# A strand-pairing minibinder for a galectin-5-like protein

An arginine stands on a β-strand of the target, a galectin-5-like protein from Laurasiatheria, with a glutamate nearby. The surrounding site also offers a phenylalanine, several loops and a leucine-rich strand with a free edge.

Target sequence: MTSTTQPGSVNPMETKKASARAAGLTLSLEENPYFTGIPGGLHPYKHIMVSGTVQHSAYRFHINLRSGTDIAFHLNPRFCDNTVVRNTLINGSWGHEERDLSGEMPFIPGQSFSVGIMCEEHRFKVEVDGQHLFDYKHRLKDLPTINVLEVVGDIQLSGIQK

Starting binder, 71 residues: MKNRKLTVEITRKKKLTAEEIKAIGLKALKKLQPDAVVLFITPPRVSPEKKDGTYSAVIQFYFASDKPVNQ

Backbone model:
Amino acid sequence: MTSTTQPGSVNPMETKKASARAAGLTLSLEENPYFTGIPGGLHPYKHIMVSGTVQHSAYRFHINLRSGTDIAFHLNPRFCDNTVVRNTLINGSWGHEERDLSGEMPFIPGQSFSVGIMCEEHRFKVEVDGQHLFDYKHRLKDLPTINVLEVVGDIQLSGIQK
Amino acid sequence: MKNRKLTVEITRKKKLTAEEIKAIGLKALKKLQPDAVVLFITPPRVSPEKKDGTYSAVIQFYFASDKPVNQ
Repeated sequence: MTSTTQPGSVNPMETKKASARAAGLTLSLEENPYFTGIPGGLHPYKHIMVSGTVQHSAYRFHINLRSGTDIAFHLNPRFCDNTVVRNTLINGSWGHEERDLSGEMPFIPGQSFSVGIMCEEHRFKVEVDGQHLFDYKHRLKDLPTINVLEVVGDIQLSGIQK
Repeated sequence: MKNRKLTVEITRKKKLTAEEIKAIGLKALKKLQPDAVVLFITPPRVSPEKKDGTYSAVIQFYFASDKPVNQ
């Protein structure tokens, strides 16, 4: 039952709707998303590093590893309740949310961070500032198709290693 | 150039093909951002027929552009 719970993207990315409304056409434009390709997609032992600084008034941000319109891994810190939500989006449906952490919430408004995502054979292993935070078992398993990194939200991005 | 993402939702009384959806979306993108350099296009997703007899399709364009968007 809970496998369809959406993580609740309640703090939308900065979007502007275009004025070119025609019957049955809705346009949503997002500015300043960071995205980049991952050549060859993911494979076991692939390591992705995202560095940035949380804004002082941050509400949320997310890191997505995408396969087309699907999100294989959605990593979503939320500051209103100090959670890090993880989930997967397949064919427009969110799966079960995971929120457990091995330690304290590592994302602090105004502080810099480095998130490491190690793709292992059966899971992602996630560290923040070199400290293990959680594992995430693969749900979308065709790793080579997971070939876009997207970072959006209330941070100032400072570095990407992919 | 700045990275941008355009989500195009298309609602019609008939089920559109993937090629039709891409063409409609690309036309809208070029009208909105004439200098857009398309970096990646998601495969279109078409919803099942809705209660009112229409179909929704969604396609996303990841692109770069120098032109401002009115904000």

The binder's first strand paired with target residues G24 to E30, while its third strand lay near the arginine, R66. Each step tested mutations against the baseline, the best design up to that point. All structures and effects on binding were computed rather than measured, and may be mistaken.

## The paired strand and neighbouring helix

Step 1 made R4K and I10L in the binder, and predicted affinity was essentially unchanged. K4 lay against target L29, whereas R4 had rested on E31, and L10 took over the contact with target L25. Both mutations preserved the character of the side chain, which may explain the tolerance.

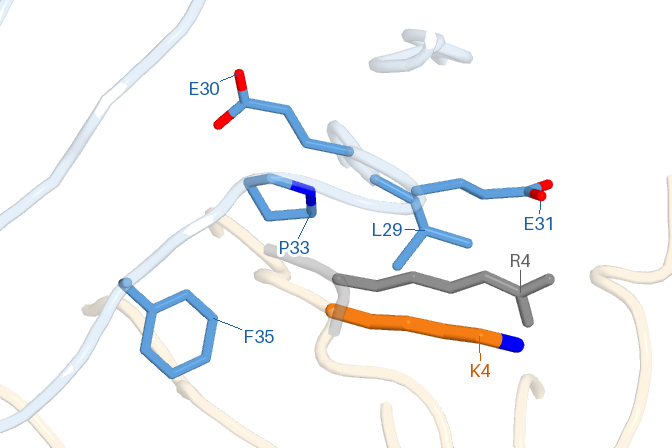
R4K near target L29, E31 and F35, with the old side chain gray, the new one orange and target residues blue. Here and below, any dashes link polar atoms that lie close in one sampled model; a bond that most other predictions lack is treated as absent in the text.

With A28N and P43D in step 2, the modelled interface held steady. The polar N28 met target L27 from the helix, as alanine had, and loop residue 43 still only grazed the target. Binder L6, L32 and Q33 gained contacts with the target's leucines, to no evident benefit.

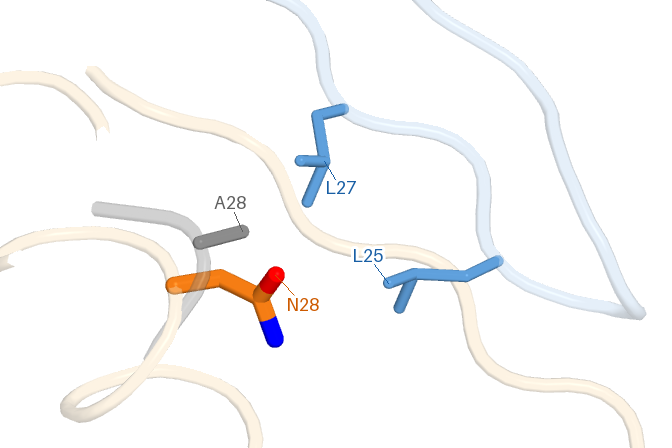
A28N beside target L25 and L27.

## The third strand and the tail

Step 3, F63L with Q71R, gave a poorer predicted binder with no reliable pose. F63 had covered target L29, while the terminal Q71 had no settled partner. Leucine may have offered too little surface to replace the ring, although the two mutations were not separated.

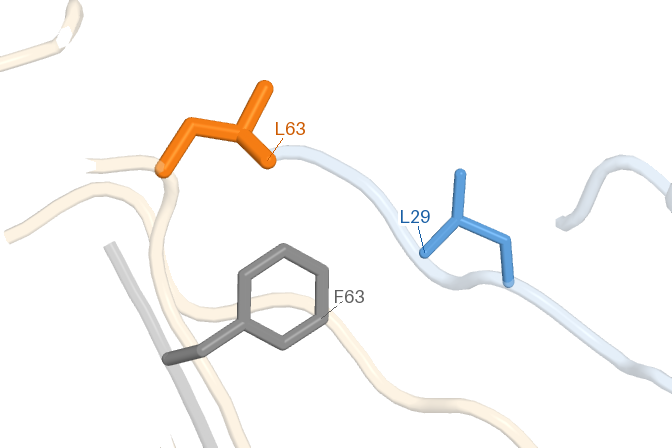
F63L near target L29, with the variant laid onto the earlier pose.

Predicted affinity decreased in step 4, which combined Y62K and Q71D. Y62 had rested on target F35, and a charged lysine was plausibly a poor partner for that ring. The variant's placement was uncertain, however, and the new charge at the tail could also have contributed.

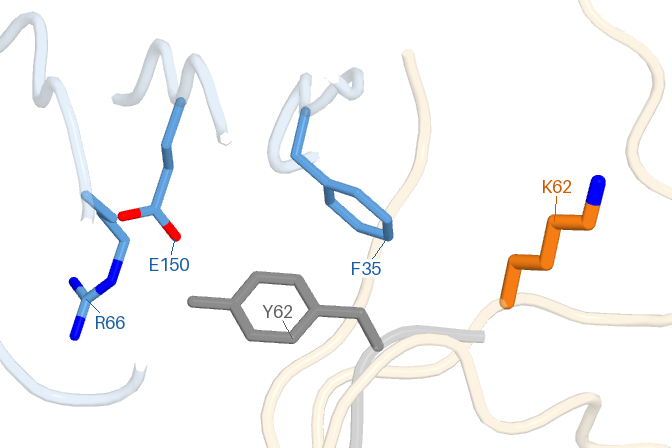
Y62K near target F35, R66 and E150, with the variant superposed on the earlier pose.

F63M and V69A followed in step 5, and the modelled interface deteriorated. Both original side chains had touched target L29. No dependable pose emerged, but exchanging a ring for a flexible chain while shortening its neighbour probably thinned the hydrophobic cover over that leucine.

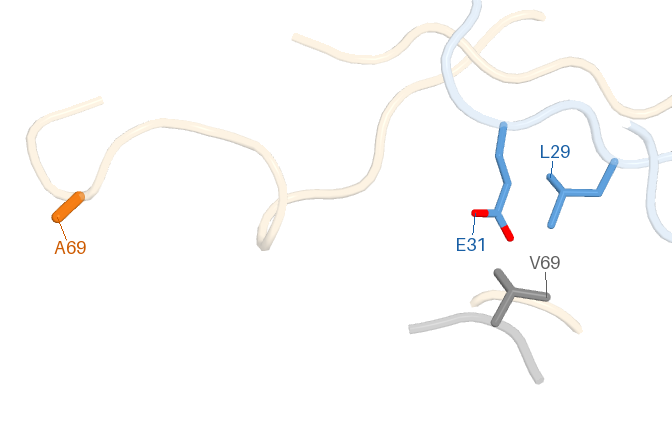
V69A near target L29 and E31, with the variant overlaid on the earlier pose.

Step 6 introduced I10R and Y62M, leaving predicted affinity about level. R10 still lay on target L25 and hydrogen-bonded to the backbone of A23, a bond that binder R12 lost. M62 kept the contact with target F35 and reached V148, suggesting that a nonpolar chain could stand in for tyrosine in this pose.

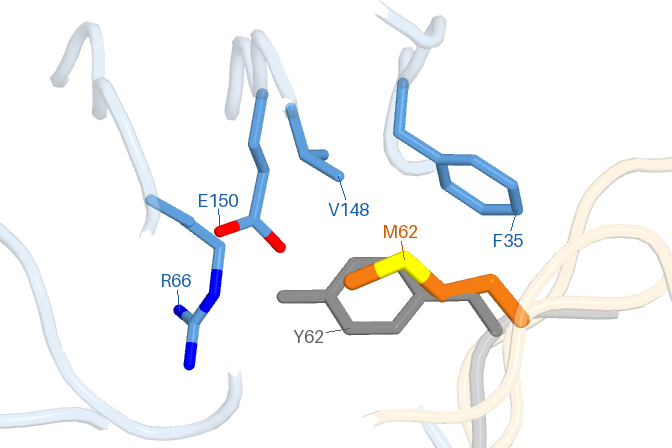
Y62M among target F35, R66, V148 and E150.

## Side chains and backbone of the first strand

The R4K and R12S variant of step 7 was neither a better nor a poorer predicted binder. K4 stayed against target E31. S12 gave up the arginine's hydrogen bonds to the backbone of target A23 and G24, so those bonds appeared dispensable.

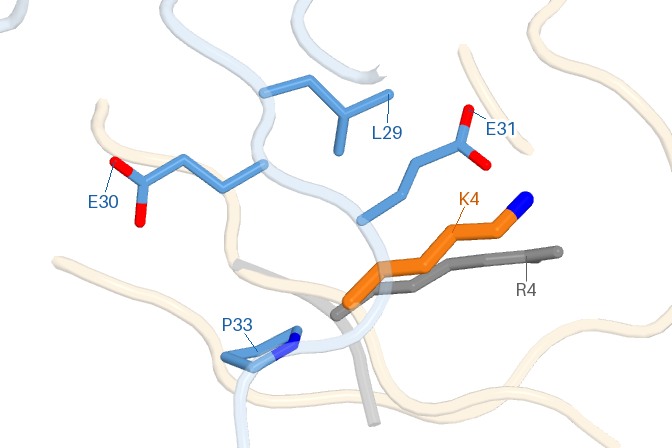
R4K beside target L29, E30, E31 and P33.

In step 8, K5E and T42A decreased predicted affinity and left the pose unresolved. K5 had formed salt bridges with target E30 and E150, and a glutamate there would be expected to repel both. T42A also shortened a side chain that had touched target G68 and T69.

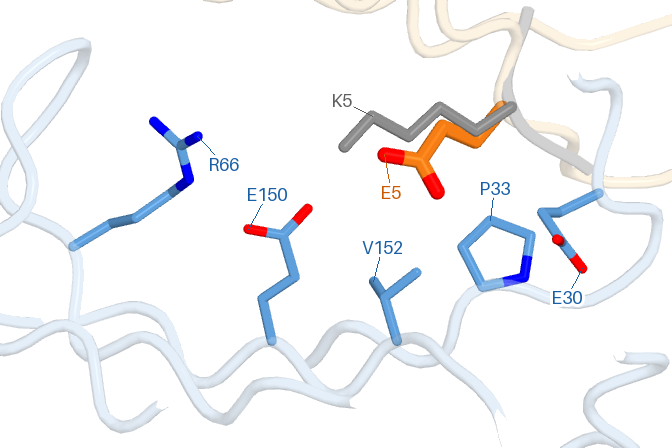
K5E near target E30, R66 and E150.

Step 9 paired K5R with R12V, and the modelled interface deteriorated, again without a trustworthy pose. Arginine preserved the charge at position 5, but its broader tip may have fitted badly near target R66. Since serine had been tolerated at position 12, suspicion fell mainly on K5R, though valine was not cleared.

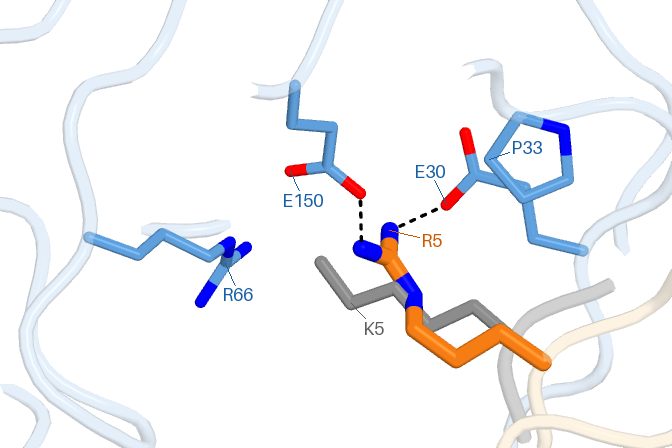
K5R near target E30, R66 and E150.

T7P and R45M made a poorer predicted binder in step 10. T7 had paired backbone to backbone with target S28, and R45 had lain on the loop at N91 and G92. Proline lacks an amide hydrogen and distorts strands, so disrupted pairing was a likely cause, though the model could not place this variant securely.

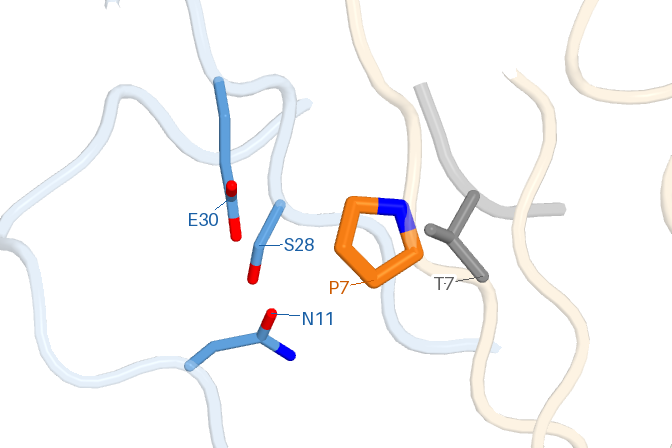
T7P near target N11, S28 and E30.

## Where the binder's sheet meets the target

Step 11 brought L6A and Q60E, and predicted affinity increased greatly. Q60 had only brushed target R66, whereas E60 formed a salt bridge with it, despite lying near the like charge of target E150. A6 lost most of the leucine's contact with target L29.

The pose shifted too. Binder K5 lost its salt bridge to E30 but gained a hydrogen bond to target H62 and contact with V152, and binder N3 moved from F35 to P33. The new charge pair seemed the likelier source of the gain, though neither mutation was tested alone. This design became the baseline.

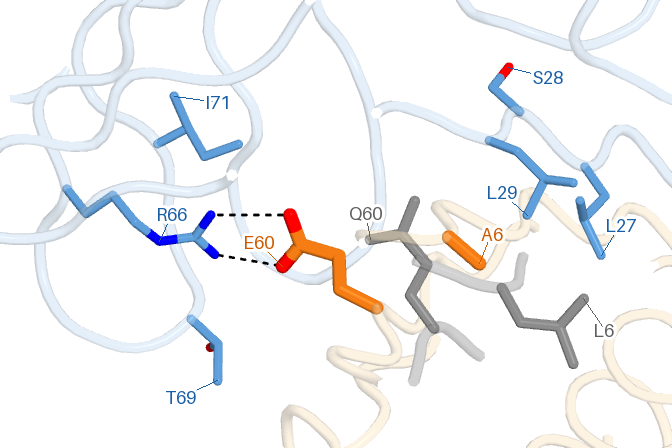
L6A and Q60E with target L27, S28, L29, R66, T69 and I71.

The modelled interface improved in step 12, with A6L and I59V. The restored L6 again packed against target L29, while position 59 had no steady contact before or after. Binder E9 and A28 gained contacts with target T26 and L27, and binder L32 left L29. Renewed hydrophobic packing was a reasonable explanation, but an indirect effect of V59 remained possible. Both mutations entered the baseline.

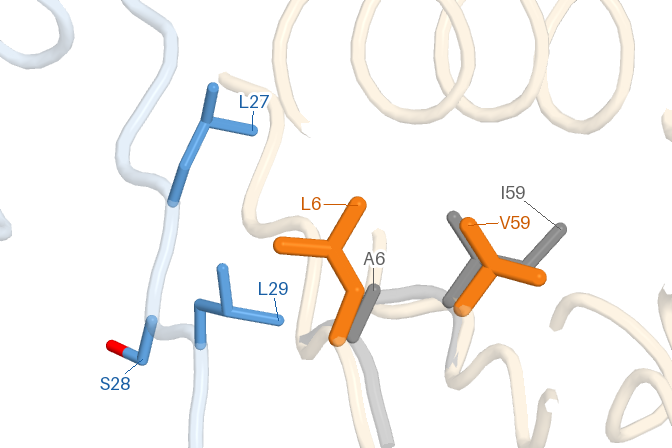
A6L and I59V, shown with target L27, S28 and L29.

Step 13, A28T with Y62E, produced a much poorer predicted binder whose position was in doubt. In the baseline, Y62 lay on target P33 and F35 and hydrogen-bonded to E150. Glutamate would remove the ring and set acid against acid. The branched T28 might also have disturbed the helix at target L27, although asparagine had been accepted earlier.

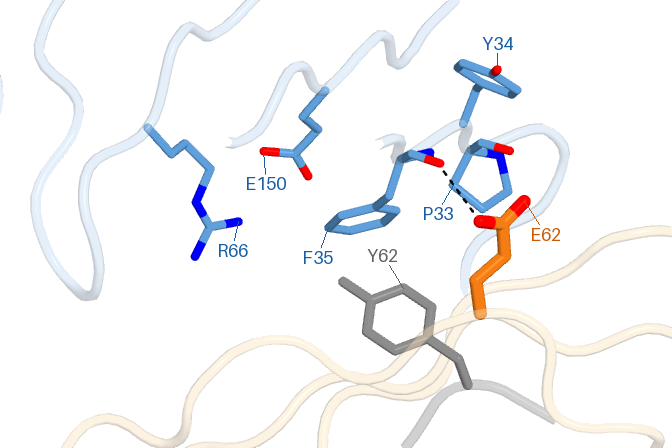
Y62E near target P33, F35, R66 and E150.

Predicted affinity decreased sharply with P48S and E60Q in step 14, and no convincing pose remained. P48 had scarcely reached target N91, while E60 had held the salt bridge to R66. Glutamine has nearly the same shape but no charge, so the result supported a role for that bridge, though losing proline may also have loosened the loop.

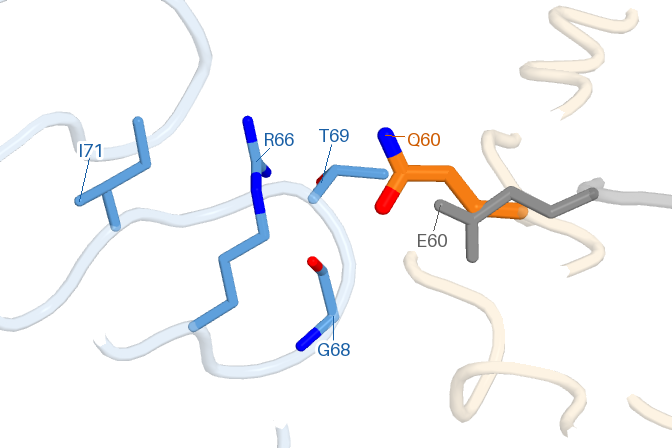
E60Q near target R66, G68, T69 and I71.

## The rim and the charged centre

In step 15, R4K and S56T made the modelled interface deteriorate markedly. R4 by now formed a salt bridge with target E31, which K4 only skimmed. T56 lacked the serine's hydrogen bond to the backbone of target G92, and binder K5 lost its contacts with H62 and V152. R4K had been tolerated in the earlier pose, so either the shift had made arginine important or S56T was responsible.

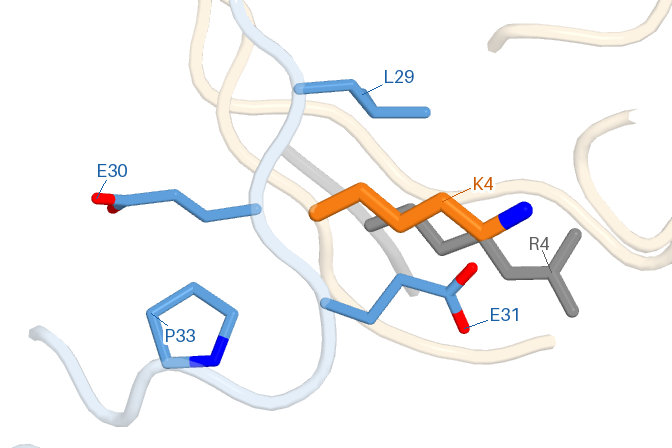
R4K alongside target L29, E30, E31 and P33.

K50G and Y62W, in step 16, yielded a far poorer predicted binder that could not be placed reliably. K50 had made only glancing contact with target S93. Tryptophan lacks the hydroxyl that presumably bonded to target E150 and may have been too bulky beside P33 and F35, while glycine could have made the loop more mobile.

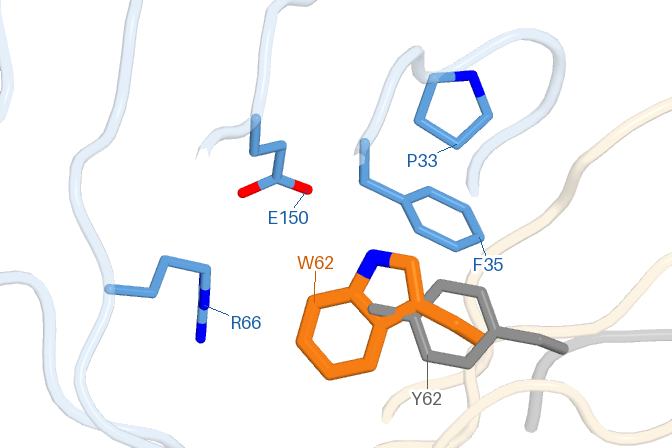
Y62W among target P33, F35, R66 and E150.

Step 17 tested N3D and L39Q, with no appreciable change in predicted affinity. D3 retained both the backbone hydrogen bond to target N32 and the contact with P33, apparently needing no particular charge for either. Position 39, which had touched target F35 at the start, had no steady partner in the baseline or the variant.

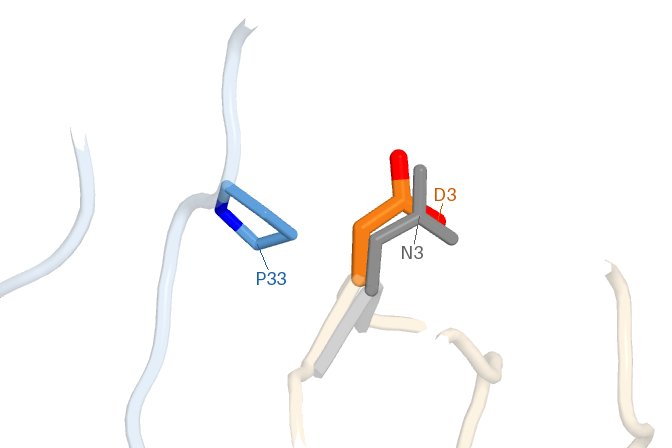
N3D beside target P33.

With K50R and E60D in step 18, predicted affinity decreased steeply and the pose became uncertain. Both charges were preserved, but aspartate is one methylene shorter than glutamate and may have failed to reach target R66 properly. Position 50 had been peripheral, yet both its replacements appeared in much poorer predicted binders, so a role for it could not be excluded.

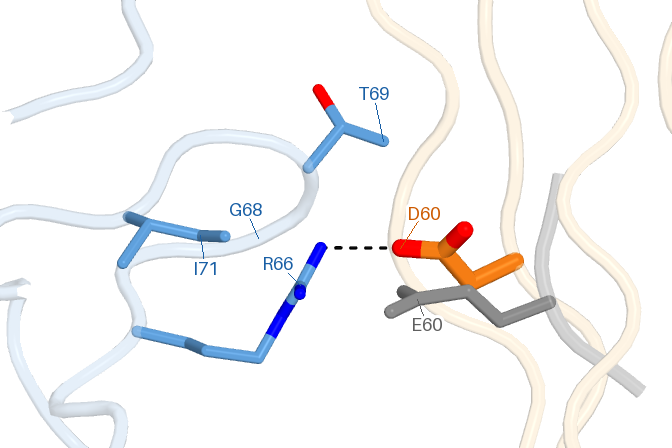
E60D near target R66, G68, T69 and I71.

## The assembled interface

The best design came from step 12 and differed from the start only by I59V and Q60E. It was a far better predicted binder, with a confidently modelled interface.

Final sequence: MKNRKLTVEITRKKKLTAEEIKAIGLKALKKLQPDAVVLFITPPRVSPEKKDGTYSAVVEFYFASDKPVNQ

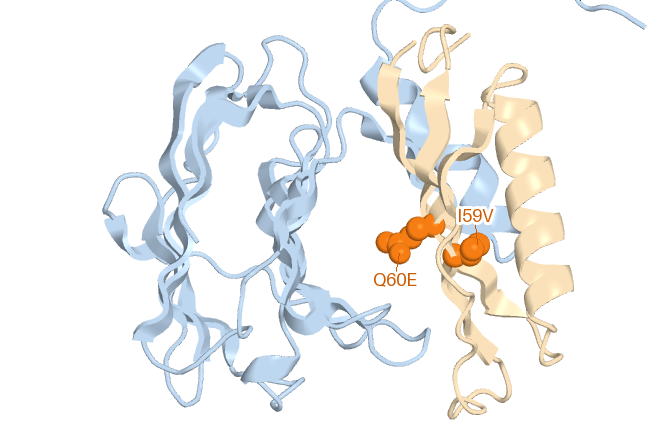
The whole final complex, with the target pale blue, the binder pale orange and side chains that differ from the start as orange spheres.

## What the target wants from a binder

The predictions favor a regular strand paired with the target's edge through binder positions 3, 5, 7, 9 and 11, and argue against proline in its middle. They favor hydrophobic cover for the target's leucines, with binder V8 and A28 on L27, and L6, F63 and V69 on L29.

The preferred charges are glutamate at binder position 60 for target R66 and lysine at position 5 for target E150. Tyrosine at position 62 suits target P33, F35 and E150 together, while binder R4 and S56 supply polar contacts with E31 and G92. Positions 3, 10, 12 and 39 appear more permissive.

Because the mutations came in pairs, the warnings remain inferences. The predictions disfavor a neutral or shortened side chain at position 60, glutamate or arginine at 5, a charged or oversized residue at 62, and leucine or methionine at 63. Near target R66, reach and shape appear to matter along with charge.